# How a nanobody meets the PadR N-terminal domain of *Erythrobacter*: edits at a basic strand and a greasy helix

The surface this nanobody covers has two characters. One part is a helical face with leucines, an alanine and a tyrosine, and polar residues at its edges. The other is a pair of strands, one carrying valine and methionine, the other a run of basic residues. The target is the PadR N-terminal domain-containing protein, a transcription regulator from *Erythrobacter* sp. YT30. Everything below, structures and binding outcomes alike, was computed by models; nothing was measured at the bench.

Target sequence: MRKGVVELCVLALLDDGPAYGYQIAQRLALHPSLSMKESTLYLLLARLQKEGLVAVEMRASERGPKRRYFSLNADGRARLKGMASFWGEMREDVGAVIGGETS

Starting nanobody sequence: EVQLVESGGGLVQPGGSLRLSCAASGFTFSSYTIAWFRQAPGKEREFVAESLKEGVTLYGASVVGRFTMSRDDSKNTVYLQMNSLRAEDTAVYYCAAGEFPPSEDEFEYWGQGTLVTVSS

The predicted pose of the binder on its target:
Amino acid sequence: MRKGVVELCVLALLDDGPAYGYQIAQRLALHPSLSMKESTLYLLLARLQKEGLVAVEMRASERGPKRRYFSLNADGRARLKGMASFWGEMREDVGAVIGGETS
Amino acid sequence: EVQLVESGGGLVQPGGSLRLSCAASGFTFSSYTIAWFRQAPGKEREFVAESLKEGVTLYGASVVGRFTMSRDDSKNTVYLQMNSLRAEDTAVYYCAAGEFPPSEDEFEYWGQGTLVTVSS
């Protein structure tokens, strides 16, 4: 369950633009329940690349030498839209089960 | 002394395949990130692939889906299987190693390179 939620969040963060691993980990850490070690984040990112959802590039930033930047491609954006839509439905369904029925 | 030695380069036709090897001596691969870079004449060095400590593998956008990196820790060797080669893949290929370097310039050890030429 947590893996799918964190995947959704990582895709959403990359929708804002390319980022390197430390930046992604930092932004997730603003939300403690989503926080994860950078090493674990790299496992997720490698899986997303293998699935054809993200691209990897060494590129320079203004602050230093070339770093590993991750970016969302078109298939990744499509995955994000689908997951975000499904999350909206799941959140309501889970809420109903846990917190009782609404009508 | 610590050495990285690349091998397997050569001349190949477009659409062909090559397998590069990088053998290490003087240190054990298992605690290191091992990466492949390449540099064509007149161009900046380009990231090709890397194998992180936990067996995580990342590929550059220009080679993903065509190149596969693997490692054999018993032989202290990494491999780069290059398929569907194109003229644009022509370059000197370098093996590099470091303890989870955050950036390209923090790789501690570099090989001398092996030339790959893709030409009809």

Numbering runs sequentially along each chain, not by an antibody scheme. On the target, the greasy patch centres on Y42, L43, A46 and F70, with V56 and M58 close by, and the basic run is K66, R67 and R68. In the starting model, the binder's CDR2 leucines L52 and L58 covered the greasy patch, and its E50 paired with R68. Its CDR3 lay along P65 and the basic run, with F100 against Y42. Framework residues helped too: E44 paired with K66 and F47 sat against M58.

Each variant below was built from the best design so far, which at the outset was the starting nanobody.

## P102D

P102, in CDR3, only grazed the target's K66, R67 and R68. The replacement put an acid there. Against the target, the P102D form was predicted to perform on a par with the best design so far, so the proline stayed. D102 was modelled near the target's E38, a like charge. The basic residues nearby may have offset that repulsion, though this is an inference.

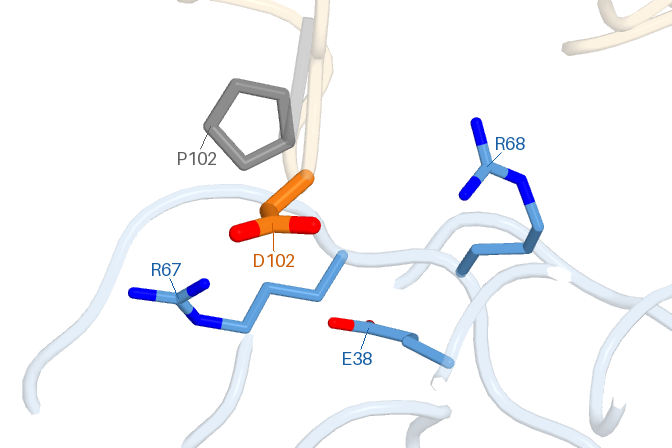
Close-up of P102D, with the old side chain gray, the new one orange and the target's E38, R67 and R68 blue. Here and below, any dashes link polar atoms that lie close in one sampled model; some don't hold up in repeat predictions, and the text doesn't count them.

## E50I

E50, in CDR2, rested against the target's R68 and formed a salt bridge with it. The replacement was isoleucine, greasy and uncharged. With E50I, the association of binder and target was predicted to deteriorate, and E50 was kept. The model gave no trustworthy placement for I50, so its contacts can't be read. The likely reason is the lost charge pairing, since isoleucine cannot form a salt bridge with an arginine.

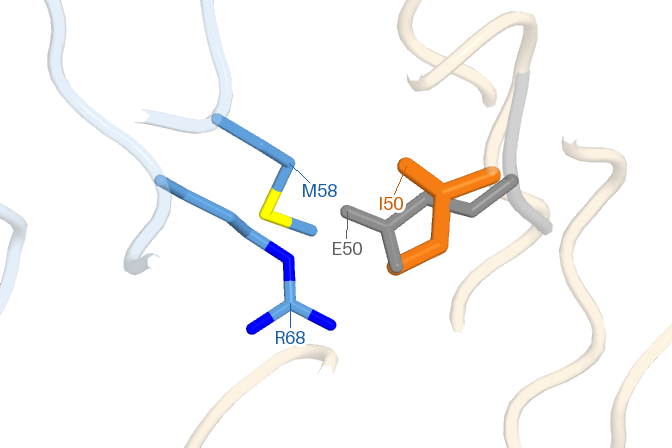
Close-up of E50I, laid onto the earlier design's pose, with the target's M58 and R68.

## L52H/L58E/S103R

Three replacements came together here. In CDR2, L52 sat against the target's Y42, and L58 against Y42, A46 and F70. In CDR3, S103 sat against P65. The L52H/L58E/S103R variant was predicted to engage the target far less strongly than the best design so far, and all three were dropped. No reliable pose came out of the modelling. An acid in place of L58 would be poorly matched to a greasy pocket, which may be part of the problem, but the trio can't be split into individual effects.

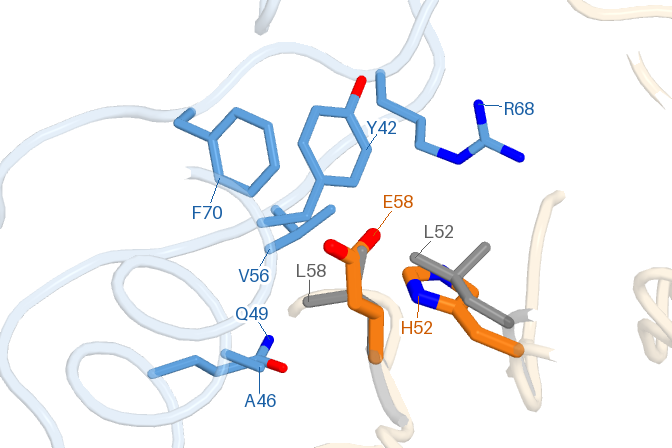
Close-up of L58E and L52H, laid onto the earlier design's pose, with the target's Y42, A46, Q49, V56, R68 and F70.

## L58T/F100M/E104Q

L58 was changed again, this time to threonine, still from its place against Y42, A46 and F70. Two CDR3 replacements joined it: F100M, where the phenylalanine had lain against Y42, and E104Q, where the glutamate had lain against K66 and shared a backbone-to-backbone hydrogen bond with it. The prediction annotated L58T/F100M/E104Q as strongly affinity-lowering, and none was carried forward. The new side chains could not be placed with confidence. Threonine is smaller and more polar than leucine, so weaker greasy contact is a plausible contributor, not a proven one.

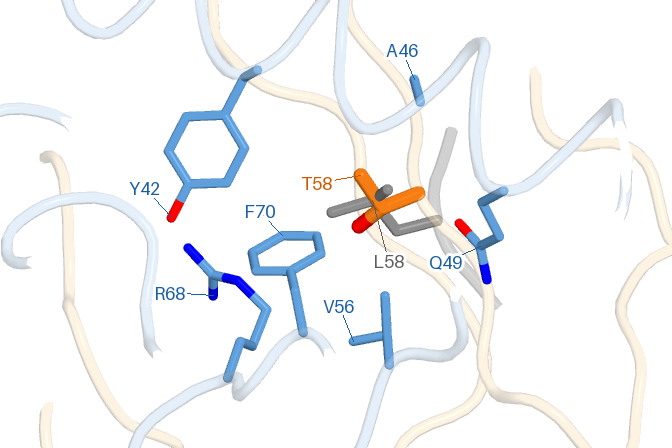
Close-up of L58T, with the target's Y42, A46, Q49, V56, R68 and F70.

## Y59R

Y59, at the end of CDR2, made a hydrogen bond to the target's Q49 through its backbone. The replacement was arginine. Against the target, the Y59R form was predicted to perform worse than the best design so far, and Y59 stayed. R59 kept the same backbone hydrogen bond, so the listed contacts don't explain the drop. Swapping an aromatic ring for a charged chain may be what hurt.

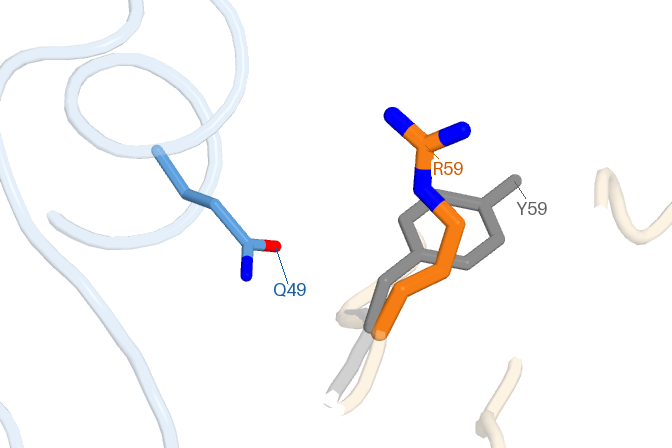
Close-up of Y59R, with the target's Q49.

## T57S/L58R/F100I

In CDR2, T57 lightly brushed the target's A46 and Q49, and L58 covered Y42, A46 and F70. In CDR3, F100 lay against Y42. They became serine, arginine and isoleucine. With T57S/L58R/F100I, the association was predicted to deteriorate badly, and the trio was discarded. The model could not settle on a pose. A positive charge where L58 met greasy side chains is the most obvious mismatch, though the other two replacements can't be cleared.

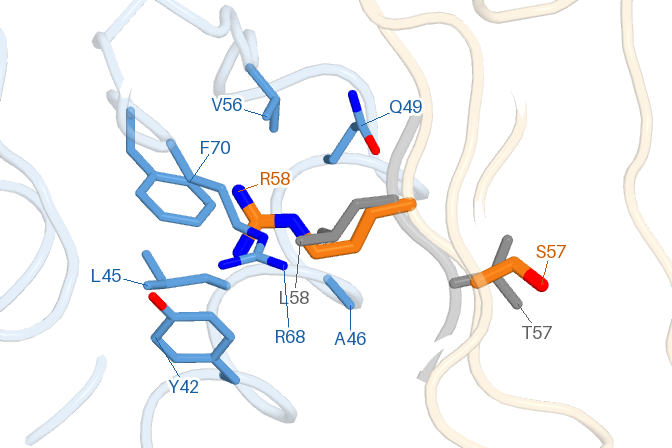
Close-up of L58R and T57S, laid onto the earlier design's pose, with the target's Y42, L45, A46, Q49, V56, R68 and F70.

## P101N/D105A/F107V

All three positions are in CDR3. P101 made a backbone hydrogen bond to the target's R68, D105 sat against P65, and F107 just reached R68. The P101N/D105A/F107V variant was predicted to engage the target about as strongly as the best design so far, so it was not adopted. N101 kept its backbone hydrogen bond. A105 moved against M58 and R68 and gained a backbone-to-backbone hydrogen bond with K66, while V107 had no steady contact. Elsewhere, P102 gained contact with E38 and Y42, but the E44 salt bridge with K66 disappeared. These gains and losses may roughly have cancelled.

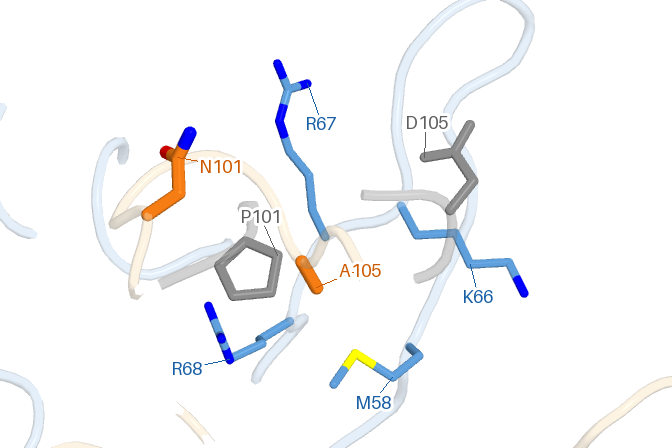
Close-up of D105A and P101N, with the old binder laid onto the new pose and the target's M58, K66, R67 and R68.

## Y59F

Y59 still offered its backbone hydrogen bond to the target's Q49. Phenylalanine keeps the ring and drops only the hydroxyl. The prediction annotated Y59F as affinity-preserving, and the tyrosine was retained. F59 made the same backbone hydrogen bond. Taken with Y59R, this suggests that the ring matters more here than the hydroxyl.

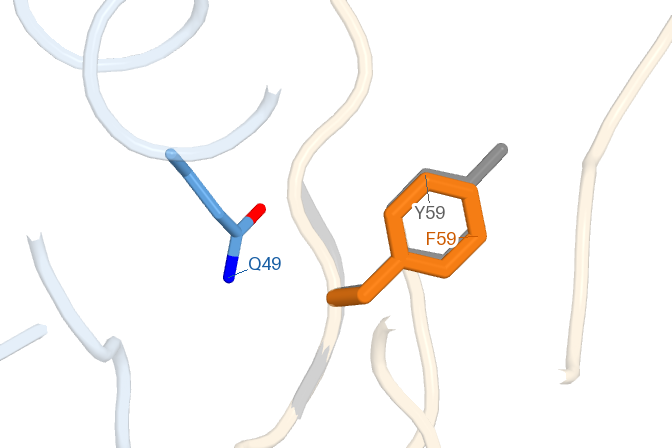
Close-up of Y59F, with the target's Q49.

## E54S

E54, in CDR2, had no steady contact with the target. Serine replaced it, removing a negative charge. Against the target, the E54S form was predicted to perform far worse than the best design so far, so E54 stayed. No dependable pose was available for S54. Since E54 touched nothing steadily to begin with, the contacts don't explain the size of this loss.

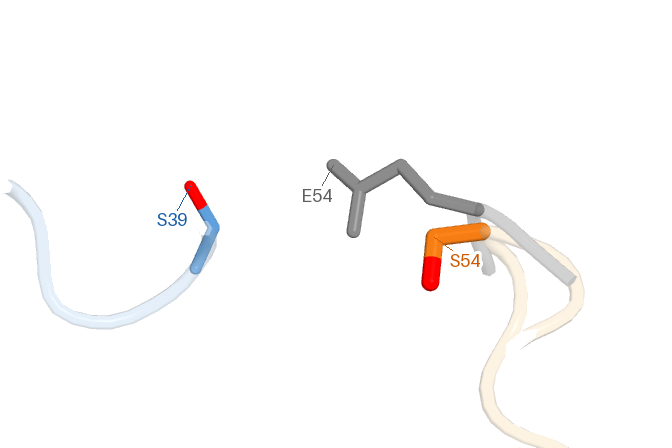
Close-up of E54S, with the target's S39.

## E54S/L58I/E106D

E54S was tried again, now with L58I in CDR2 and E106D in CDR3. L58 covered Y42, A46 and F70; E54 and E106 had no steady target contacts. With E54S/L58I/E106D, the association was predicted to deteriorate badly, and nothing was kept. The pose was again unreliable. E54S alone had already been predicted far worse, so this result says little about whether isoleucine suits position 58.

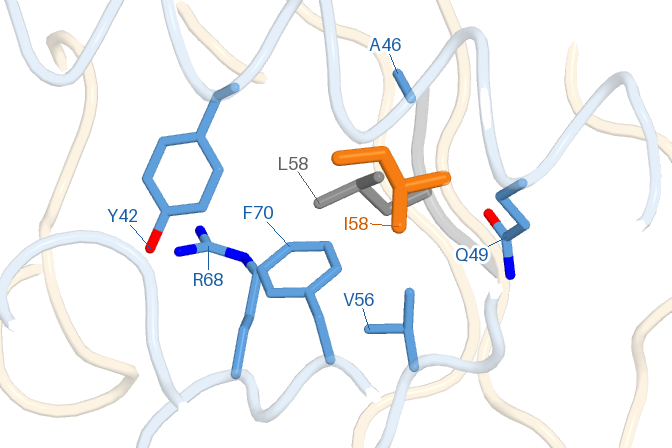
Close-up of L58I, with the target's Y42, A46, Q49, V56, R68 and F70.

## S103I/E104R/F107W

These three replacements are in CDR3. S103 sat against the target's P65, E104 lay against K66 and shared a backbone-to-backbone hydrogen bond with it, and F107 just reached R68. The S103I/E104R/F107W variant was predicted to engage the target more strongly than the best design so far, so all three were carried forward. W107 now lay against M58 and R68, while I103 and R104 made only light contact. K53 gained contact with L43, and F100 and P101 with S39. The larger aromatic surface of tryptophan may have helped, but the trio was never separated.

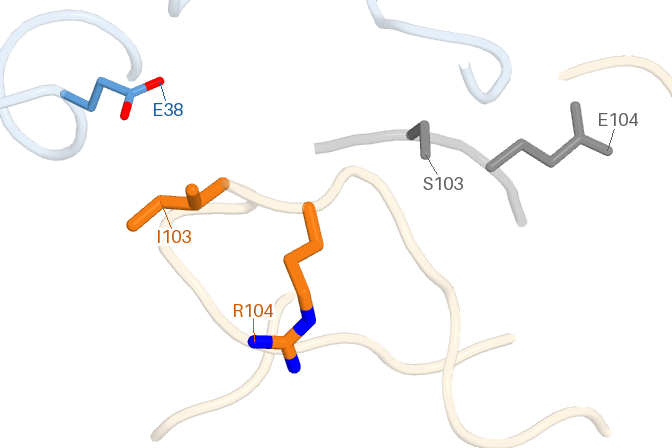
Close-up of S103I and E104R, with the old binder laid onto the new pose and the target's E38.

## D105N

In the new best design so far, D105 in CDR3 lay against the target's R67 and formed salt bridges with R67 and R68. Asparagine has a similar size but no charge. The prediction annotated D105N as affinity-preserving, and the aspartate stayed. N105 sat against P65 and hydrogen-bonded to R68. That polar link may have made up for the lost charge pairing.

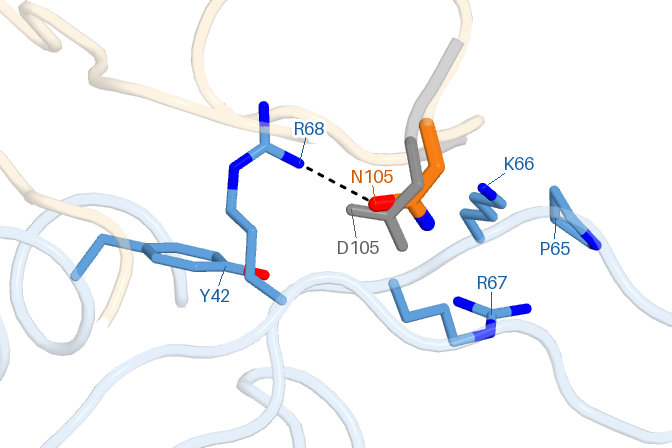
Close-up of D105N, with the target's Y42, P65, K66, R67 and R68.

## K53R/F100S/I103Q

In CDR2, K53 lay against the target's L43. In CDR3, F100 covered S39, Y42 and L43, and I103 touched E38 and R67 lightly. Against the target, the K53R/F100S/I103Q form was predicted to perform far worse than the best design so far, and it was rejected. R53 and S100 had no steady contact, although Q103 reached Y22 and E38. The D105 salt bridge with R67 and W107's contact with R68 were also lost. Serine is too small and polar to replace the ring of F100, a likely but unisolated cause.

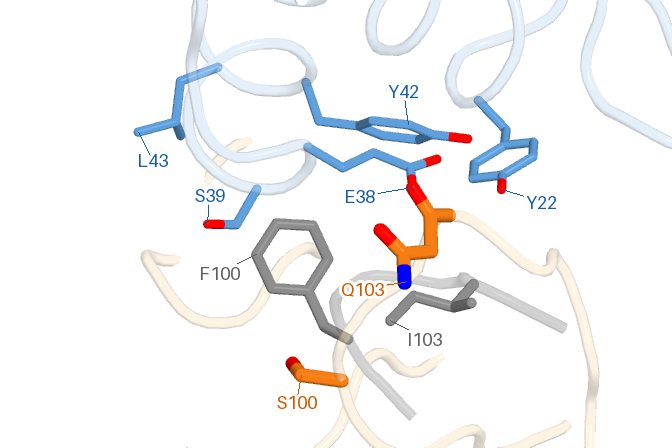
Close-up of I103Q and F100S, with the target's Y22, E38, S39, Y42 and L43.

## T57G

T57, in CDR2, brushed the target's A46 and Q49. Glycine removed its side chain. With T57G, the association was predicted to improve, and the glycine was carried forward. G57 itself still made only light contact. The changes came elsewhere: F47 reached V56 and R68, and L58 reached V56, while E50 and P102 lost contact with R68 and D105 lost its salt bridge with R67. The smaller, more flexible residue may have let its neighbours settle better.

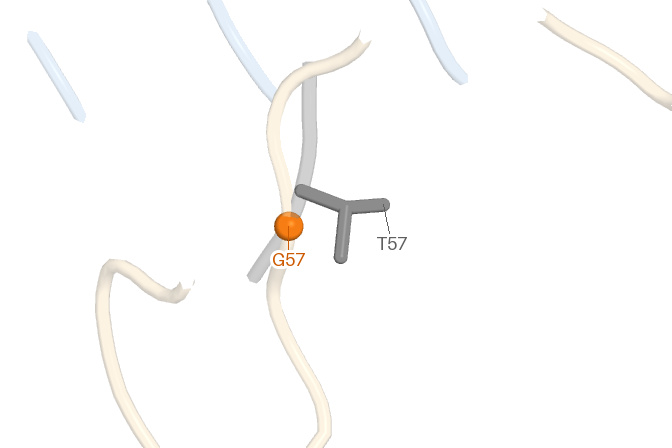
Close-up of T57G, where no target residue is close enough to be drawn.

## G57I/L58Y/Y59H

Three neighbouring CDR2 residues changed together. G57 grazed the target's A46 and Q49, L58 now covered A46, V56 and F70, and Y59 held its backbone hydrogen bond to Q49. The G57I/L58Y/Y59H variant was predicted to engage the target far less strongly than the best design so far, and it was abandoned. No pose could be trusted. Added bulk at 57 and 58 may have crowded the contact, but the three effects can't be told apart.

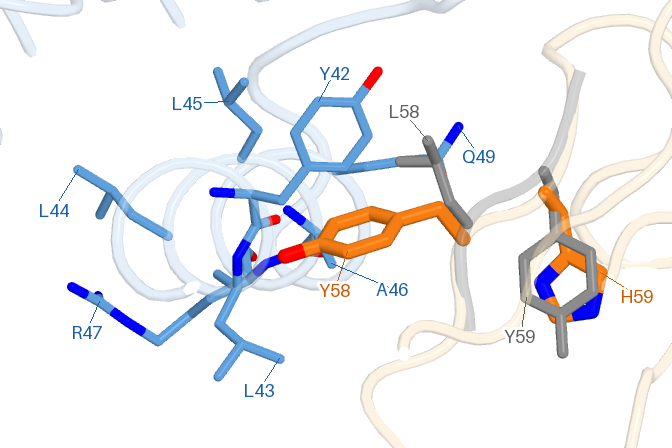
Close-up of L58Y and Y59H, laid onto the earlier design's pose, with the target's Y42, L43, L44, L45, A46, R47 and Q49.

## L58D/Y59M/R104E

L58 and Y59 in CDR2 had the contacts just described. In CDR3, R104 lay against the target's Y22, hydrogen-bonded to it, and made a backbone hydrogen bond to R67. The prediction annotated L58D/Y59M/R104E as strongly affinity-lowering, and all three were left out. The model again offered no credible placement. An acid at 58, facing A46, V56 and F70, is a probable contributor, though not an isolated one.

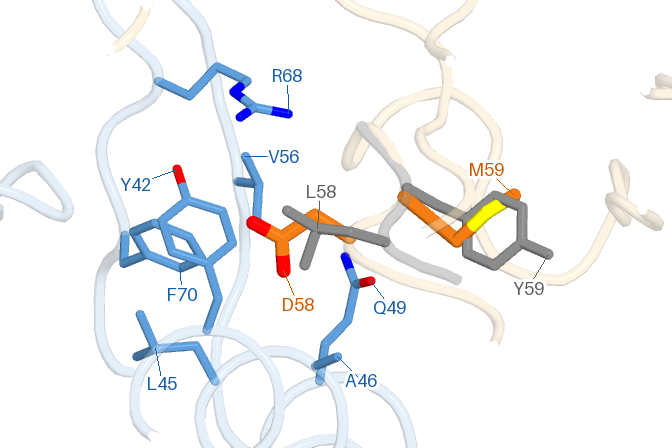
Close-up of L58D and Y59M, laid onto the earlier design's pose, with the target's Y42, L45, A46, Q49, V56, R68 and F70.

## D105G

D105, in CDR3, lay against the target's R67 and R68, formed a salt bridge with R68, and hydrogen-bonded to R68's backbone through its side chain. Glycine took all of that side chain away. Against the target, the D105G form was predicted to perform far worse than the best design so far, so D105 stayed. G105 only skimmed K66, R67 and R68. F47 lost V56 and R68, and L58 lost V56. The missing polar side chain is the likely reason, since asparagine had been tolerated here.

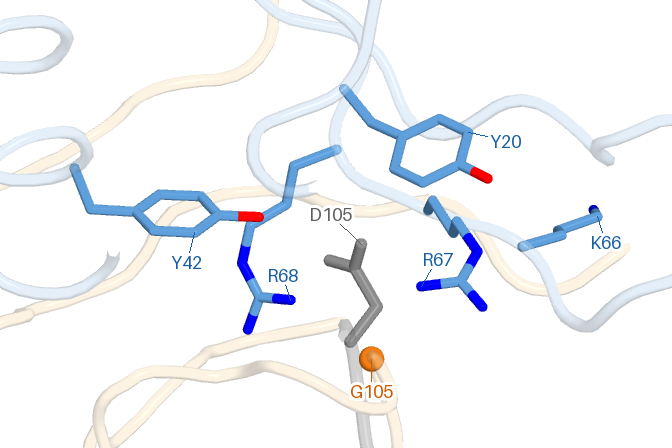
Close-up of D105G, with the target's Y20, Y42, K66, R67 and R68.

## Where the design ended up

The overall best was the starting nanobody with T57G/S103I/E104R/F107W, predicted to bind far better than the start. Its modelled interface is only moderately confident.

Final nanobody sequence: EVQLVESGGGLVQPGGSLRLSCAASGFTFSSYTIAWFRQAPGKEREFVAESLKEGVGLYGASVVGRFTMSRDDSKNTVYLQMNSLRAEDTAVYYCAAGEFPPIRDEWEYWGQGTLVTVSS

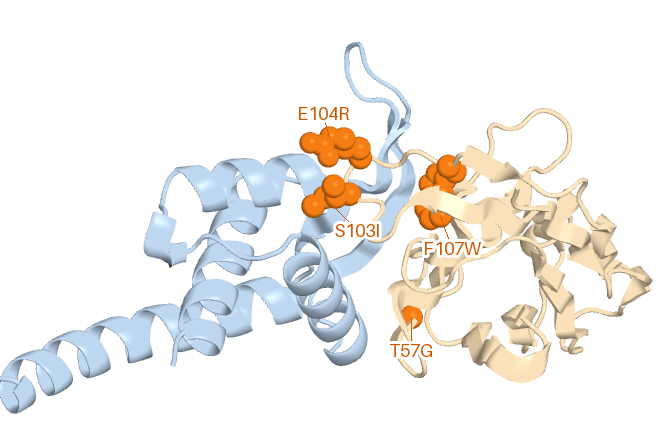
The whole final complex, with the target pale blue, the binder pale orange, and the side chains that differ from the start shown as orange spheres.

## What this target wants from a binder

The predictions favor a greasy side chain at position 58, facing A46, V56 and F70. Threonine, tyrosine, arginine and both acids all appeared there in variants predicted far worse, but always with other replacements, so the case for leucine is strong without being proven. L52 and F100 probably play similar roles against Y42 and its neighbours, with the same caveat.

Against the basic strand, the predictions favor acidic or polar partners. E50 pairs with R68, and isoleucine there was predicted worse. Position 105 tolerated asparagine but not glycine; alanine passed only in an earlier trio.

At 57, glycine was favored on its own, while isoleucine appeared only in a failed trio. At 59, an aromatic ring looks worth keeping and arginine worth avoiding. E54 is best left alone, even though its contacts don't say why.

In CDR3, isoleucine at 103, arginine at 104 and tryptophan at 107 were favored as a set. In the final model, I103 meets G21, Y22 and E38, and R104 meets Y22 and R67, while W107 has no steady contact listed. How much each contributes remains open.